Mutating a nanobody against the nickel metallochaperone HypA

The target sequence, from the hydrogenase maturation protein HypA: MHELTVVNNLLKFLQNFLKDKNIEKVIKINLRINPLSCLDEENLNFVFRSLAKENNLLKDAKISVKRGEDPLSREVIIENIEVEVRDGDQKD

The starting nanobody sequence: QVKLQESGGGLVQPGGSLRLSCASSVPISSLKTIGWYRQAPGKQRELVAGIYDSNILRYADSVKGRFTISRDDAKNTVFLQMNSLTTEDTAVYYCNAELRRGGDTDDYWGQGTQVTVSS

Residues are numbered sequentially along each chain, without an antibody numbering scheme. All structures and binding effects here were computed rather than measured, so they may be mistaken.

The site combined a HypA strand, running from Ile78 to Val85, with a neighboring helix carrying Phe13, Phe17 and Leu18. The nanobody's CDR2 lay along the strand, where Asn55, Leu57 and Tyr59 made backbone hydrogen bonds of the kind that join strands in a sheet. Around this pairing, the nanobody's Asp53 formed a salt bridge with target Lys21, its Lys64 with target Glu84, and its Glu98 and Asp107 with target Lys91. Each step was compared with the baseline, meaning the best design up to that point.

The first step was I56L in CDR2, which modelling placed above the baseline. Isoleucine had packed against target Phe17 and Ile81, and leucine kept both while reaching Val83. The two side chains are the same size, but leucine branches farther from the backbone, which probably suited this hydrophobic patch between helix and strand. I56L was carried forward.

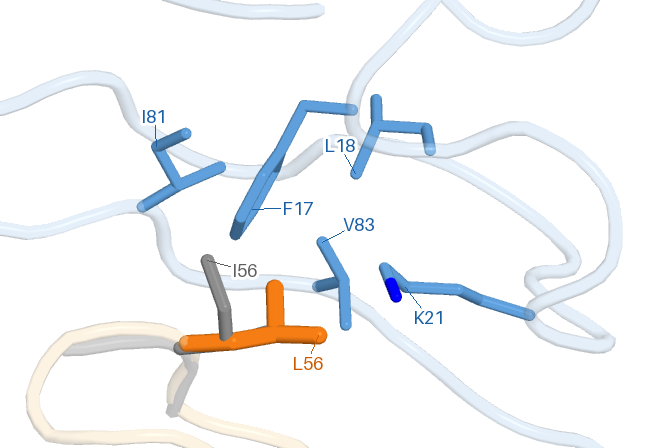
I56L near target Phe17, Ile81 and Val83, with the old side chain gray, the new one orange and target residues blue. Here and below, any dashes link polar atoms that lie close in one sampled model; a bond that most other predictions lack is treated as absent in the text.

Next came Y59H, at the far end of the paired stretch, and its predicted binding trailed the baseline by a wide margin. Histidine preserved the backbone hydrogen bonds to target Val83 and Val85 but lost tyrosine's packing on Glu82. The smaller ring apparently could not cover the same surface, and Tyr59 stayed.

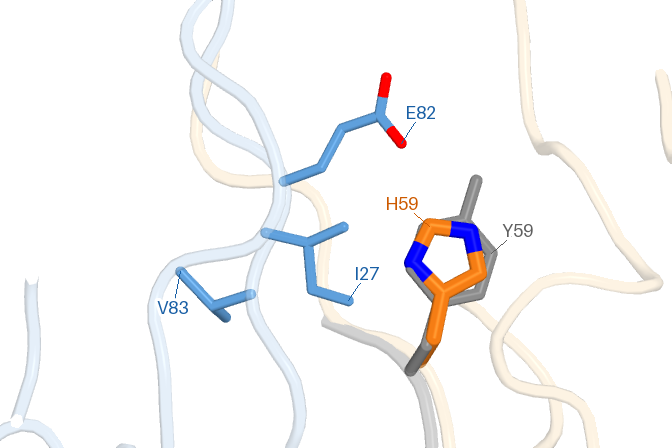
Y59H beside target Ile27, Glu82 and Val83.

With L56F, the modelled interface was far worse than the baseline's. Phenylalanine still touched target Phe17 and Ile81 but exchanged Val83 for Leu18. Nearby, the nanobody's Asn55 came away from Asn80, and its Arg58 lost a hydrogen bond to the backbone of Lys21. The rigid ring may have been too bulky to sit there without disturbing its neighbors, and it was dropped.

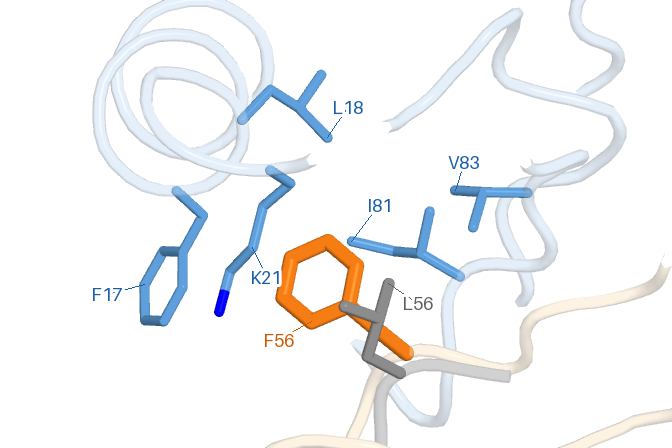
L56F among target Phe17, Leu18, Ile81 and Val83.

Y59W was predicted to disfavor complex formation strongly. Like histidine, tryptophan held the backbone bonds and lost the packing on target Glu82. A salt bridge gained between the nanobody's Asp53 and target Lys21 did not compensate, so tyrosine remained. With both a smaller and a larger ring faring badly, the position seemed to need a particular shape.

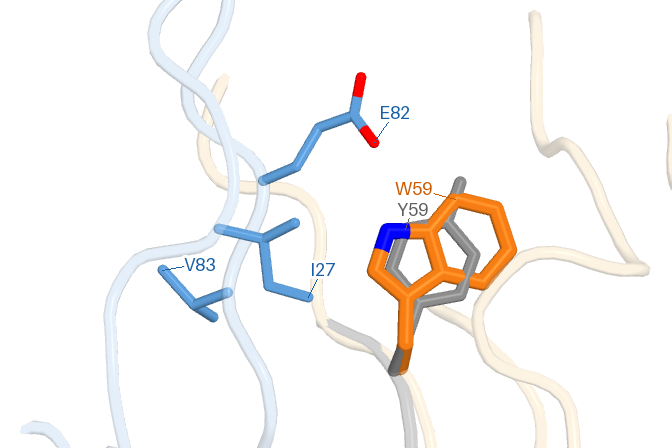
Y59W beside target Ile27, Glu82 and Val83.

For N55I, at the beginning of the paired stretch, the predicted binding outlook was positive. Asparagine had packed only on target Asn80. Isoleucine added Phe17 and Glu79 while keeping the backbone bond to Ile81, and the salt bridge from Asp53 to target Lys21 appeared here too. Laying a hydrocarbon side chain against Phe17 plausibly shielded more nonpolar surface from water. N55I joined the baseline.

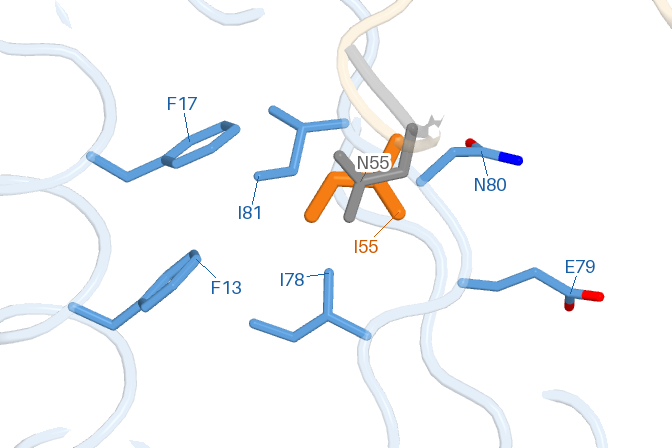
N55I near target Phe17, Glu79, Asn80 and Ile81.

Predicted affinity after R58N, in CDR2, turned out lower. In this baseline, arginine lay across target Val83 and Val85 and formed a salt bridge with Asp89, whereas the short, neutral asparagine retained only Val85. The neighboring Tyr59 also lost its backbone bonds to the target, suggesting that arginine's long side chain helped steady the pairing. Arg58 was kept.

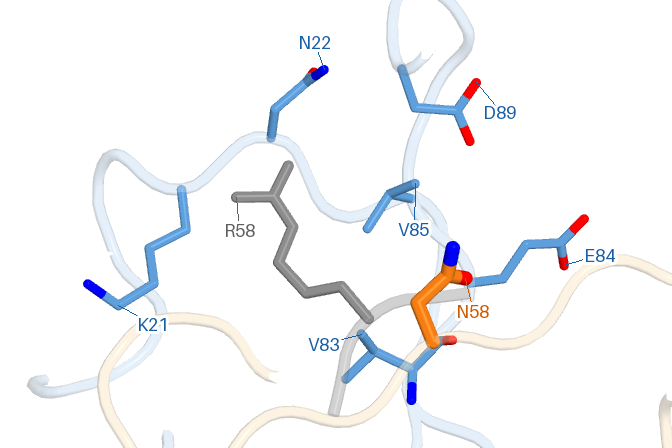
R58N near target Val83, Val85 and Asp89.

The next step combined L57S and Y59R in CDR2 with D107N in CDR3, and modelling placed it far below the baseline. No reliable binding arrangement emerged, so the new contacts could not be described. The mutations removed both side chains that had packed on target Glu82, along with a charge that had paired with Lys91. Their separate effects were unknown, and none was adopted.

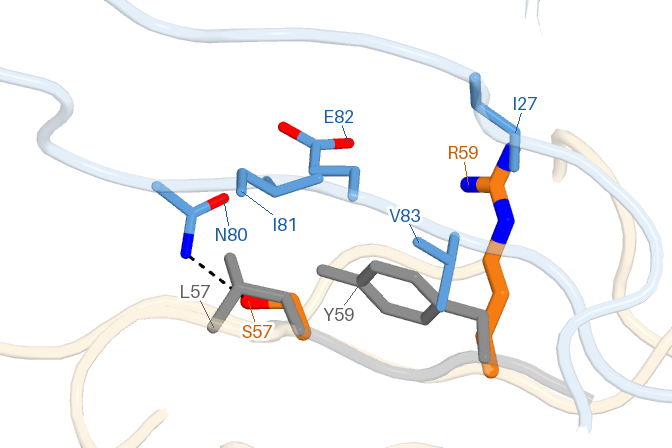
L57S and Y59R, with target Asn80, Ile81, Glu82 and Val83.

Predicted binding by the Y52L variant resembled that of the baseline. This CDR2 tyrosine had made no consistent target contact. Leucine packed on target Lys21, and the nanobody's Leu56 reached Leu18 and Lys21, but Asp53 lost its salt bridge. The gains and the loss may have cancelled, and the baseline was unchanged.

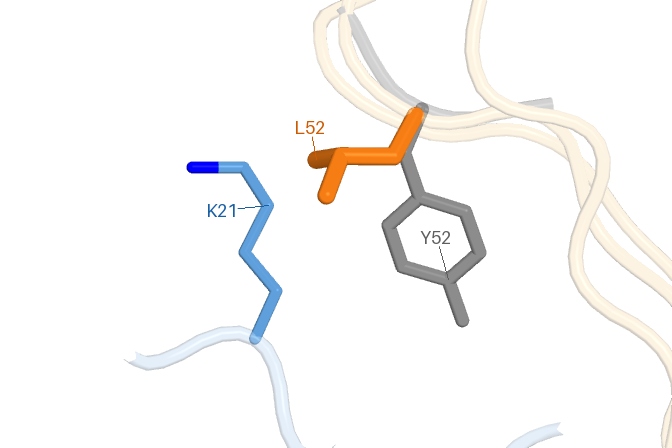
Y52L beside target Lys21.

I55H gave a much poorer modelled interface than the baseline. The backbone bond to target Ile81 survived, but the packing on Phe17, Glu79 and Asn80 disappeared. A flat, polar ring seemed a poor substitute for isoleucine against this partly hydrophobic surface, so Ile55 stayed.

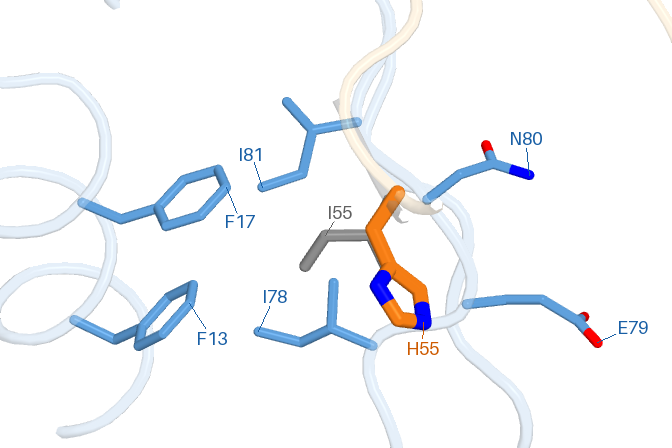
I55H near target Phe17, Glu79, Asn80 and Ile81.

Together, I55F, L57F and R58S were predicted to disfavor complex formation strongly. Phe55 touched more of the target than isoleucine had, adding Phe13, Ile78 and Ile81, while Phe57 reproduced leucine's contacts. However, Ser58 only grazed Val83 and Val85, and the salt bridges to target Asp89 and Lys21 were gone. No single mutation could be blamed, but broader contact at one position did not ensure a better design. The set was discarded.

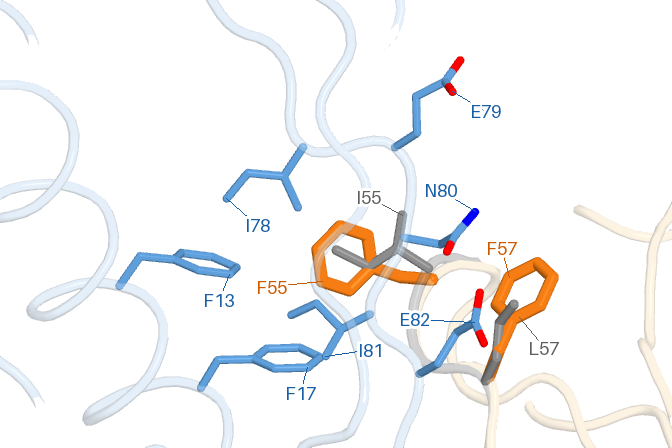
I55F and L57F near target Phe13, Phe17, Ile78, Asn80 and Glu82.

For T33S in CDR1, Y52L in CDR2 and D104P in CDR3, the combined binding outlook was predicted to be positive. Positions 33 and 104 had no consistent target contact before or after, and Leu52 merely brushed Lys21. The nanobody's Asp53 did gain packing on target Phe17, but the contacts explained little. Since Y52L alone had been neutral, the gain presumably required at least one of the other mutations, perhaps through loop shape. All three were carried forward.

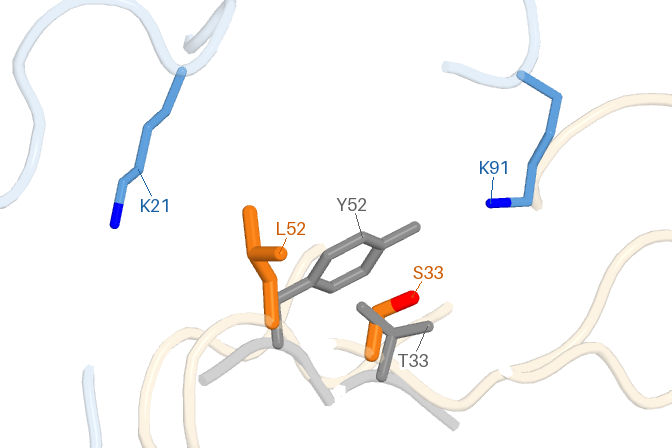
Y52L and T33S, with target Lys21 and Lys91.

L56F was then tried on this new baseline, and predicted affinity came out lower. The ring again traded target Val83 for Leu18. The nanobody's Ile55 shifted from Glu79 to Ile78, and its Asp53 left Phe17. The same trade in a second background supported the idea that leucine fitted better, and Leu56 remained.

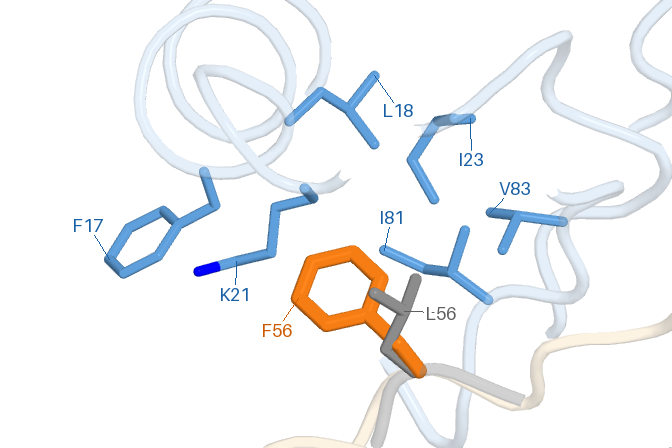
L56F on the updated baseline, among target Phe17, Leu18, Ile81 and Val83.

D53Y in CDR2, with N96E and D107W in CDR3, was modelled below the baseline. Tyr53 packed on target Lys21 and hydrogen bonded to Asp92, but gave up aspartate's salt bridge and its contact with Phe17. Neither Glu96 nor Trp107 held on to Lys91, although glutamate carried a complementary charge. The nanobody shifted on the target, and its framework Tyr37 and Leu47 lost Lys91 and Val85, respectively. The lost polar contacts may have helped orient it, and the mutations were set aside.

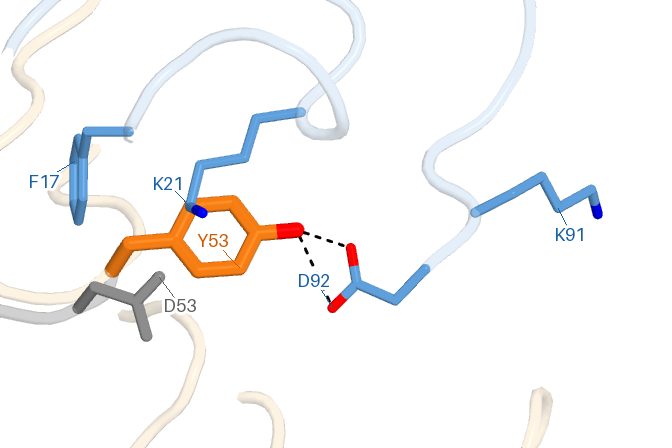
D53Y near target Phe17, Lys21 and Asp92.

Binding by the R100V variant was predicted to resemble that of the baseline. Neither side chain at this CDR3 position made lasting contact with the target, which probably explained why even removing a charge mattered little. Arg100 stayed.

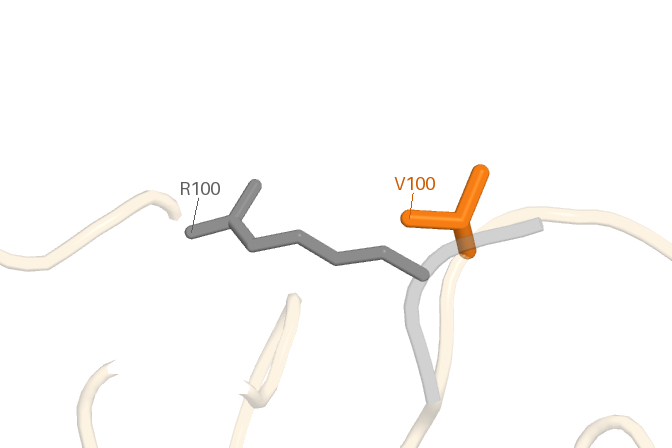
R100V, with no target residue close enough to be drawn.

With L52Y, L56I and L57F, the modelled interface was far worse than the baseline's. Restored Tyr52 made no consistent contact, and restored Ile56 lost target Ile81 while picking up Leu18 and Lys21. Phe57 again matched leucine's contacts, but the nanobody's Leu47 left Val85 and its Asp53 left Phe17. Undoing the earlier gain at position 56 may have contributed, though the effects could not be separated. None was kept.

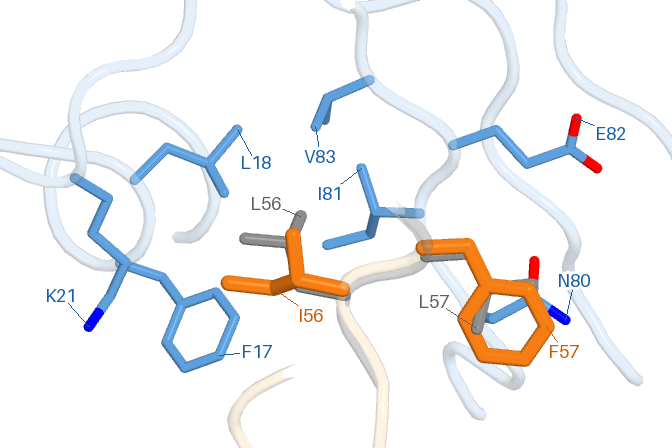
L56I and L57F near target Phe17, Leu18, Asn80, Glu82 and Val83.

Y59P was predicted to disfavor complex formation strongly, and yielded no reliable binding arrangement. Tyrosine had packed on target Glu82 and bonded through its backbone to Val83 and Val85. Proline lacks both the aromatic ring and a backbone amide hydrogen, so it probably disrupted packing and strand pairing together. Tyr59 was retained.

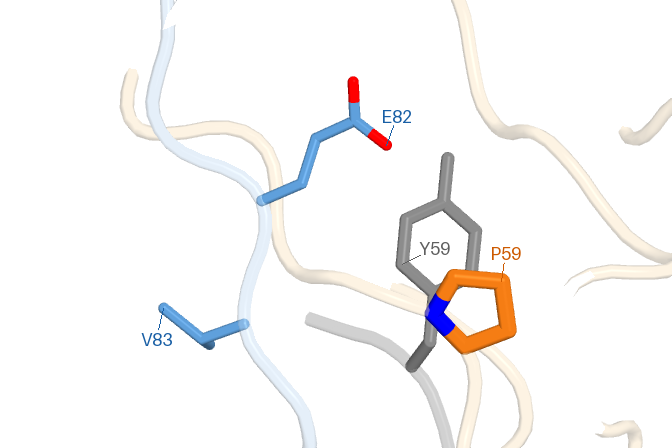
Y59P laid onto the earlier design's pose, beside target Glu82 and Val83.

For D53N, I55T and Y59H together, the predicted binding outlook was strongly negative. Asn53 lost the salt bridge to target Lys21 and the packing on Phe17. Thr55 kept Phe17 but lost Phe13, Glu79 and Asn80, and His59 again missed Glu82. The backbone bonds at 55 and 59 persisted, suggesting that pairing alone was insufficient. Y59H had already fared badly by itself, so the cost of the other mutations was unclear, and the set was dropped.

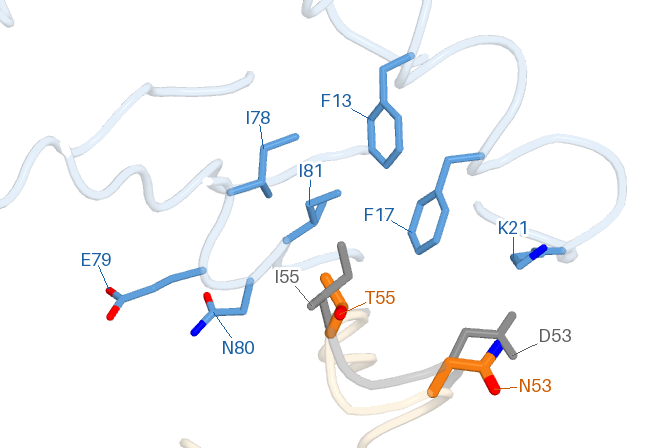
I55T and D53N near target Phe13, Phe17, Lys21 and Asn80.

The best design overall carried T33S, Y52L, N55I, I56L and D104P. It was predicted to bind far better than the starting nanobody, with a confidently modelled interface.

Its sequence: QVKLQESGGGLVQPGGSLRLSCASSVPISSLKSIGWYRQAPGKQRELVAGILDSILLRYADSVKGRFTISRDDAKNTVFLQMNSLTTEDTAVYYCNAELRRGGPTDDYWGQGTQVTVSS

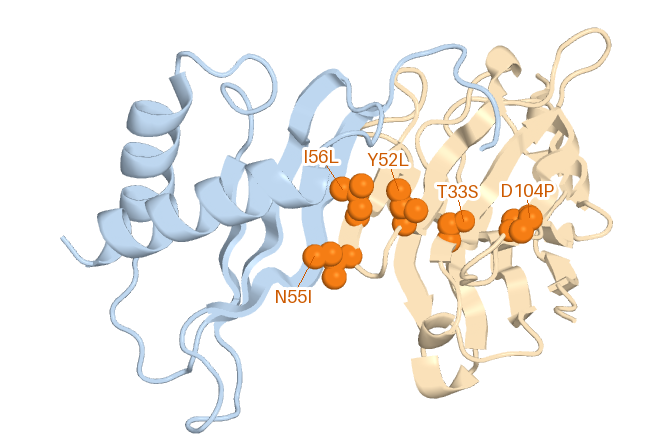
The final complex, with the target pale blue, the nanobody pale orange and side chains that differ from the start as orange spheres.

Overall, the predictions favored a binder that paired its backbone at positions 55, 57 and 59 with target Ile81, Val83 and Val85, and supported that pairing with well-fitted side chains. They favored medium-sized aliphatic residues near target Phe17, namely isoleucine at 55 and leucine at 56. Position 58 did best with a long arginine across Val83 and Val85, and position 59 with tyrosine against Glu82. Leu57 and the polar partners of target Lys21 and Lys91 seemed worth preserving, although they were changed only in combinations. The substitutions to avoid, by these predictions, were histidine at 55, phenylalanine at 56, a short side chain such as asparagine at 58, and histidine, tryptophan or proline at 59.